Variants of a minibinder against PAI 1

The target is protease synthase and sporulation negative regulatory protein PAI 1, from Lactobacillales.

Target sequence: MSIEKVTSKQLKALQTISIQTFTDTFGADNSEQDLADYLESAYSDTQLSSEIANPNSAFYFIKYNGNIAGYLKLNSNDAQTENPNPDSMEVERIYILPTFKRLGLGTQLIEYAIKMAQEAHKAHIWLGVWEHNTAALAFYTKLGFKQIGGHIFQLGDDAQRDLIMQKDLNLH

Starting binder: MSRPYFVDLKIRVLEKYYEKIKDENPELADKIERLLKWLYRFREFLADDHAMDAQFGRDLHRMFMELYAEIRDFVDRVIRPR

This is the structural model for those sequences.
Amino acid sequence: MSIEKVTSKQLKALQTISIQTFTDTFGADNSEQDLADYLESAYSDTQLSSEIANPNSAFYFIKYNGNIAGYLKLNSNDAQTENPNPDSMEVERIYILPTFKRLGLGTQLIEYAIKMAQEAHKAHIWLGVWEHNTAALAFYTKLGFKQIGGHIFQLGDDAQRDLIMQKDLNLH
Amino acid sequence: MSRPYFVDLKIRVLEKYYEKIKDENPELADKIERLLKWLYRFREFLADDHAMDAQFGRDLHRMFMELYAEIRDFVDRVIRPR
Repeated sequence: MSIEKVTSKQLKALQTISIQTFTDTFGADNSEQDLADYLESAYSDTQLSSEIANPNSAFYFIKYNGNIAGYLKLNSNDAQTENPNPDSMEVERIYILPTFKRLGLGTQLIEYAIKMAQEAHKAHIWLGVWEHNTAALAFYTKLGFKQIGGHIFQLGDDAQRDLIMQKDLNLH
Repeated sequence: MSRPYFVDLKIRVLEKYYEKIKDENPELADKIERLLKWLYRFREFLADDHAMDAQFGRDLHRMFMELYAEIRDFVDRVIRPR
């Protein structure tokens, strides 16, 4: 098992696993063209090349027995999807391929993300969690993340809360 | 935060309006049904212990808000004019 930073020479490998994330989640159905259009734009050679080249974002592969088993995207500074705090790092994407689940690889990716944030001298690492994923909430709590916020999105009579979890890295 | 994760609300709202408009505006109902399929799959994705994709969540949120505006315009103009 190893974790490697993705370089521009690995663009096609990154594109492949990024698309596989969606093919594992979105099976064949009536909206195949809509999905194809989205994938062509979101994970295009141009888009992924730009993200790899951005000094404020980084991709990593986790490999198991020589195979790419999952990936991680970390953002800092103005590459963060919200809260462009220079003292924070965001975990924007994390995915383990279904055939490599239950091997502890997701845990190793998050622990690696924490290490990268510490090496970059960040005060915080943060991520969003779906409020009904109680297993993920318990997992991140065990790793020292705390819920630091939640926003209620209200639309007419409907409301839902979203959760942000953050780990403080300056604990001294 | 993740505005990308208000998946349950988005599903509930679209299911409600689908039932309300499907006989009145089949074209808009088809748009609703297509986005619901993506939202159901994204909810399955979010249930995974270590899966997240804030970029896709943000894209779905933008698509939802655009479709919701179209739905509200139709409902306010055609179904409940006041």

All structures and outcomes here are computed predictions, not laboratory measurements.

The first design makes the swap K20E in the binder's first helix, where Lys20 has no steady contact with the target. Predicted binding is essentially unchanged, so the starting binder remains the current lead. Glu20 also stays clear of the target, which probably explains why reversing the charge matters so little.

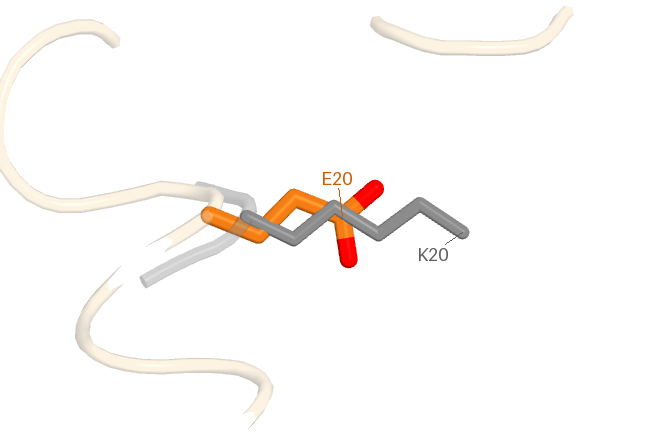
K20E, with the old side chain gray and the new one orange; target residues, blue in close-ups, are too distant to appear here. Dashes in these pictures mark polar contacts in a single prediction; the text goes by what most predictions agree on, which may be fewer bonds.

L9Y replaces a first-helix leucine lying against the target's Phe153, Leu155 and Asp158 through Gln160. The calculation rates it about level with the current lead, and it is not kept. Tyr9 reaches target Gln154 and hydrogen-bonds to the Leu155 backbone, but binder Asp8 loses its hydrogen bonding to Gln160, so gains and losses may cancel.

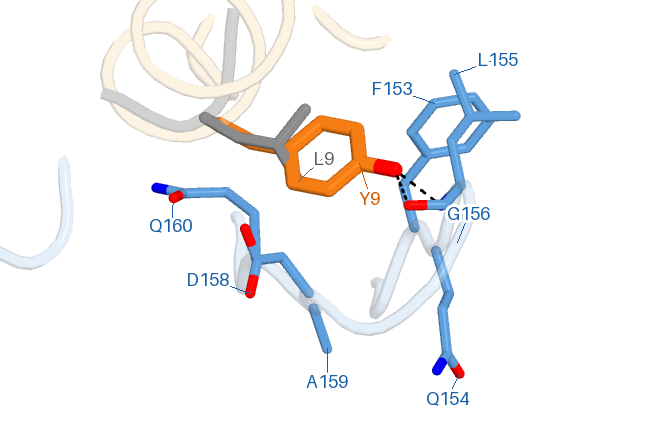
L9Y beside target Phe153, Gln154, Leu155, Asp158 and Gln160.

K37R+M52I changes second-helix Lys37, which grazes target Asp29 and Ser31, and loop residue Met52, which sits among target Val91, Ile94, Leu127 and Tyr140. This design is expected to be a much stronger binder and becomes the current lead. Ile52 keeps the backbone hydrogen bond to Ile94 and trades Tyr140 for target Glu92 and Arg93. Arg37 remains peripheral, while binder Trp38 gains target Phe22 and Asn30. A β-branched isoleucine may suit pairing with the target's strand, though this design cannot separate the two swaps.

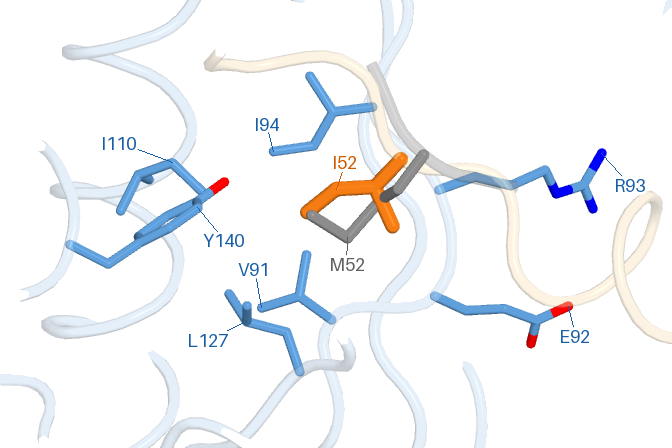
M52I among target Val91 through Ile94, Leu127 and Tyr140.

In the same loop, H50F replaces a histidine that touches target Gly106 and Phe139 and hydrogen-bonds to Thr107. The swap is predicted to improve binding and joins the current lead. Phe50 rests against the same residues without the hydrogen bond, suggesting that this patch values a nonpolar ring above a polar partner.

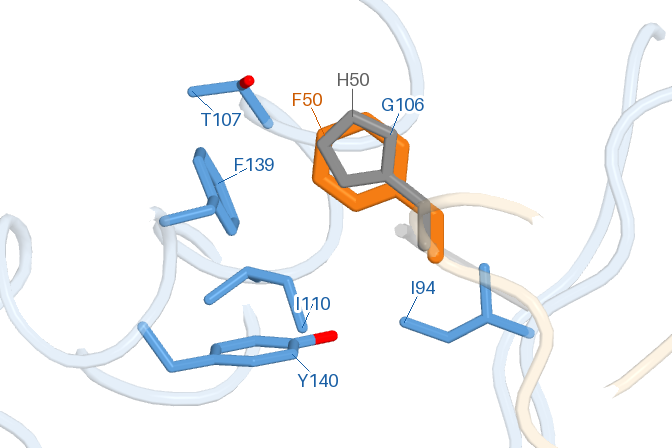
H50F with target Gly106, Thr107 and Phe139.

A47T+R58Y alters second-helix Ala47, which meets target Trp130 and Asn133, and third-helix Arg58, which leans on target Thr81. The pair is computed to be roughly neutral and is set aside. Thr47 reproduces the alanine's contacts, including its backbone hydrogen bond to Asn133. Tyr58 lets go of Thr81, a contact that appears dispensable.

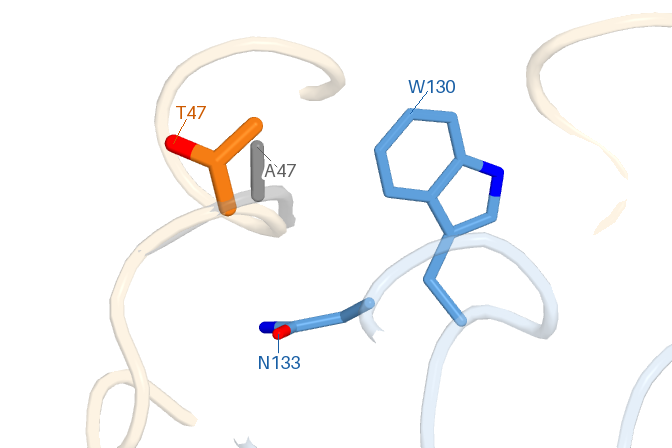
A47T next to target Trp130 and Asn133.

Next comes R41A+F56L. Binder Arg41 contacts target Phe26 and hydrogen-bonds to the Thr25 backbone, while third-helix Phe56 meets target Phe22, Phe26 and Tyr38. The calculation strongly disfavors this design. Ala41 retains only Phe26, and Leu56 keeps the aromatic neighbors with a smaller side chain. The lost hydrogen bond, poorer filling of the aromatic cluster, or both could be responsible.

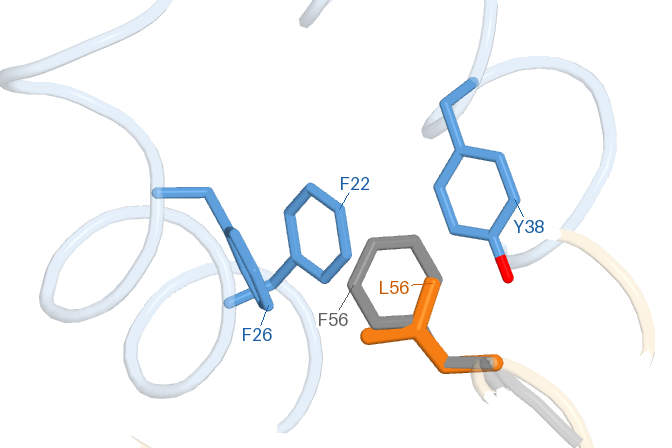
F56L amid target Phe22, Phe26 and Tyr38.

P4T+K16T replaces Pro4 in the binder's N-terminal loop, which brushes target Asp162, and first-helix Lys16, which forms a salt bridge with target Asp158. Expected affinity hardly moves, and the current lead stands. Neither threonine holds a steady contact. The bridge may be expendable because binder Arg12 also pairs with Asp158.

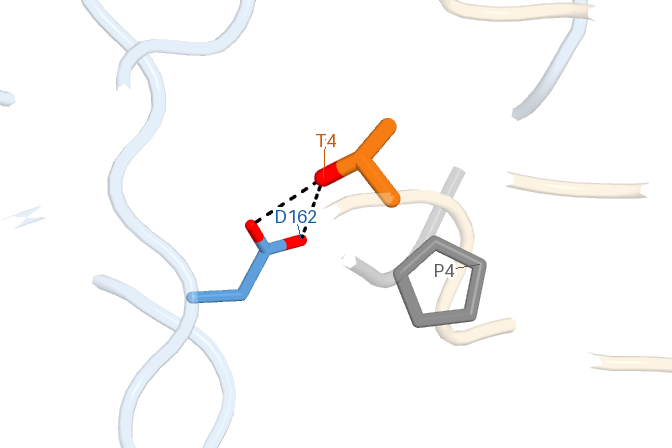
P4T near target Asp162.

W38L changes a second-helix tryptophan that spans target Phe22, Phe26, Asn30, Asp34 and Leu35. The swap is expected to reduce affinity sharply. Leu38 reaches only the target's Leu35 and Tyr38, and distant hydrogen bonds from binder Asp8 and Leu9 also disappear. Leucine seems too small to cover the surface that the broad indole ring occupies.

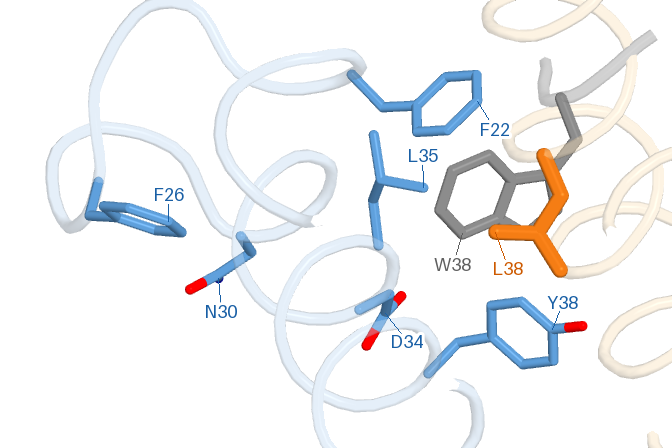
W38L with target Phe22, Phe26, Asn30, Asp34, Leu35 and Tyr38.

F42Y+M63V involves second-helix Phe42, which touches target Phe26, and third-helix Met63, which touches target Tyr38. Together they are computed to be highly unfavorable. Tyr42 still meets Phe26, but Val63 has no steady partner, and binder Phe50 and Ile52 lose some packing. Valine may lack the necessary reach, although this design alone cannot exclude a cost from the new hydroxyl.

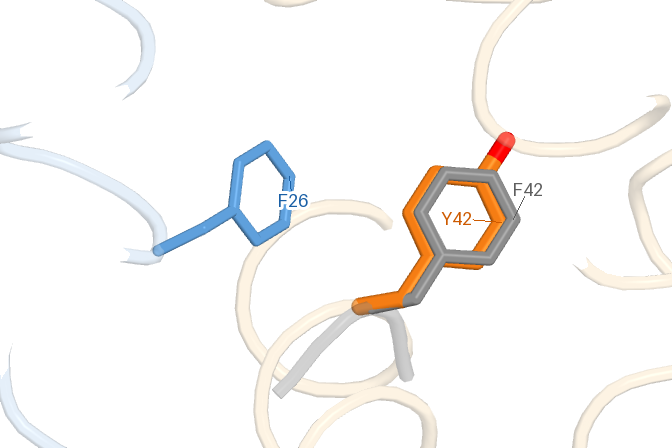
F42Y beside target Phe26.

In R12H+R43I, the outgoing residues are Arg12, salt-bridged to target Asp158, and second-helix Arg43, lying against target Trp130. The result is expected to be a far weaker binder. His12 offers Asp158 a hydrogen bond in place of the salt bridge, while Ile43 still touches Trp130. Losing the charge pair is a plausible cause, but the swap at 43 may contribute.

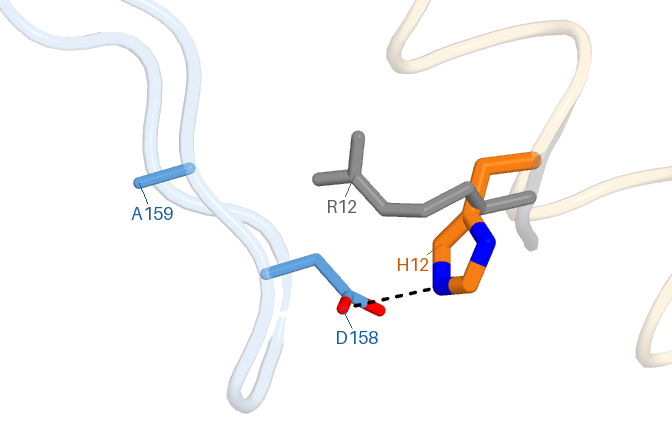
R12H with target Asp158 and Ala159.

F6S+Y68L replaces loop residue Phe6, spread over target His151 through Phe153 and Gln160 through Asp162, and third-helix Tyr68, which contacts target Leu155. The calculation favors the pair, and both swaps enter the current lead. Ser6 keeps Phe153 and Gln160 and adds a backbone hydrogen bond to Asp162, while Leu68 holds Leu155. Binder Arg3 settles onto His151 and Phe153, and binder Ser2 hydrogen-bonds to target Glu82. The smaller residue may let the N-terminal loop sit better, though neither swap is tested alone.

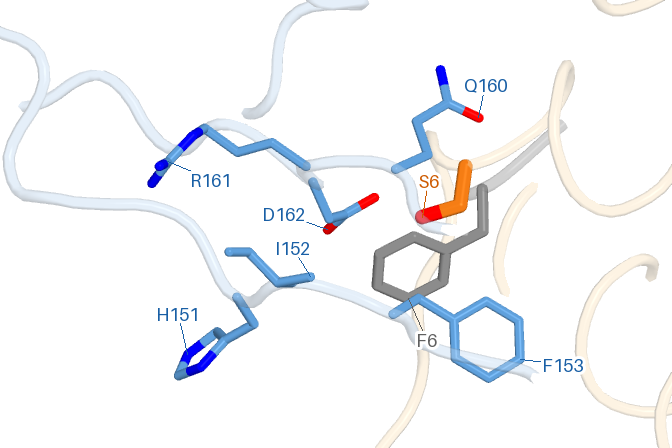
F6S against target His151 through Phe153 and Gln160 through Asp162.

R37K+F42Y changes Arg37, now hydrogen-bonded to the backbone of target Asp29, and Phe42, still against target Phe26. Predicted binding is about the same, so neither is adopted. Lys37 loses the hydrogen bond, and Tyr42 keeps Phe26. This tolerance points indirectly to M52I as the source of the gain from K37R+M52I, and to M63V as the source of the loss from F42Y+M63V.

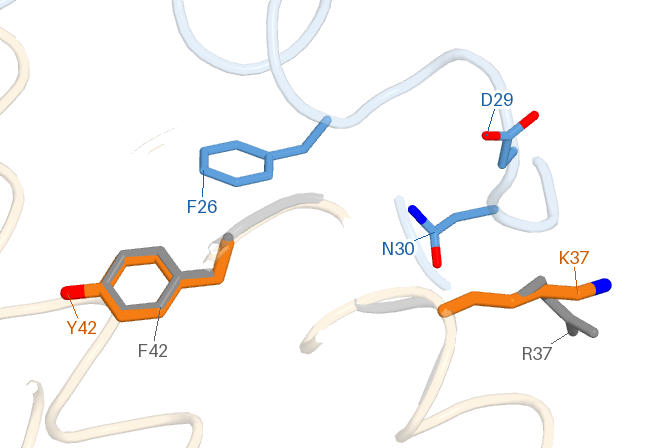
R37K+F42Y near target Phe26, Asp29 and Asn30.

W38L+D49M alters Trp38, on its patch around target Phe22 and Leu35, and loop residue Asp49, which skims target Asn133, Ala135, Ala136 and Tyr140. The combination is predicted to impair binding severely. The binder shifts its pose, and neither new side chain finds a steady contact. Since W38L is already costly alone, the part played by Met49 is unclear.

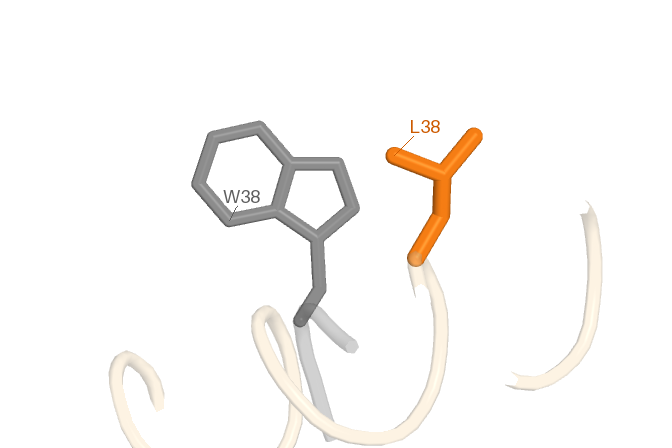
W38L with the old binder laid onto the new pose and no target residue near enough to draw.

I52W+R58Q replaces Ile52, nestled against target Val91 through Ile94 and Leu127, and Arg58, beside target Thr81. This design is heavily disfavored by the calculation. Trp52 preserves the backbone bond to Ile94, but its side chain moves to target Gly128, Val129 and Asp162, while Gln58 makes only glancing contact. Because an earlier design tolerates losing Arg58, the likelier explanation is that tryptophan is too bulky for the isoleucine's site.

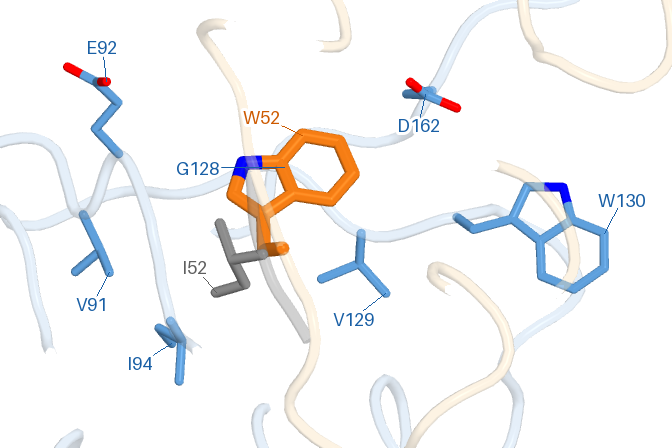
I52W with target Val91, Ile94, Gly128, Val129 and Asp162.

R12N+F45Y changes Arg12, which engages target Asp158 and the Ala159 backbone, and second-helix Phe45, which rests on target Thr25, Phe26 and Tyr95. The pair is expected to reduce affinity. Asn12 keeps only a hydrogen bond to Asp158. Tyr45 adds one to the backbone of target Ile94, but binder Ile52 loses packing with Arg93 and Ile94. Either the missing charge or the disturbance around Ile52 could explain the result.

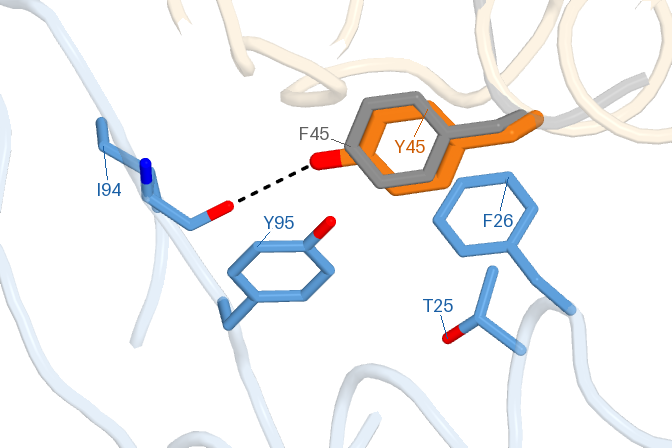
F45Y among target Thr25, Phe26, Ile94 and Tyr95.

The best design overall carries F6S+K37R+H50F+M52I+Y68L. It is expected to be a much stronger binder than the start, and its interface is predicted with confidence.

Final binder: MSRPYSVDLKIRVLEKYYEKIKDENPELADKIERLLRWLYRFREFLADDFAIDAQFGRDLHRMFMELLAEIRDFVDRVIRPR

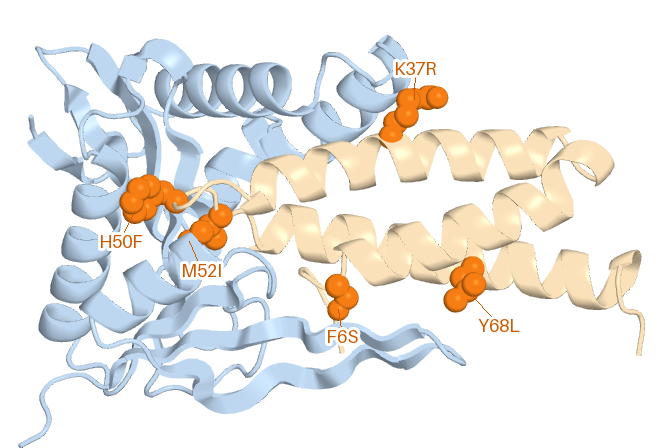
The final complex, with the target pale blue, the binder pale orange and side chains that differ from the start as orange spheres.

Against this target, the predictions favor nonpolar side chains sized to their sites. In the binder's loop before the third helix, that means a compact, branched residue at 52, whose backbone pairs with target Ile94, and phenylalanine at 50 against target Phe139. The target's helical surface around Phe22, Phe26 and Tyr38 calls most clearly for binder Trp38, with paired swaps also supporting Arg41, Phe56 and the long Met63. Arginine at binder position 12 appears to be the preferred partner for target Asp158, and a small Ser6 is favored in combination with Leu68.

The calculations argue against shrinking binder Trp38 and, less directly, against enlarging position 52, shortening 63 or removing the charge at 12. Binder positions 4, 9, 16, 20, 47 and 58 show some latitude. An extra hydrogen bond is not in itself a predicted gain, particularly when neighboring contacts are lost along with it.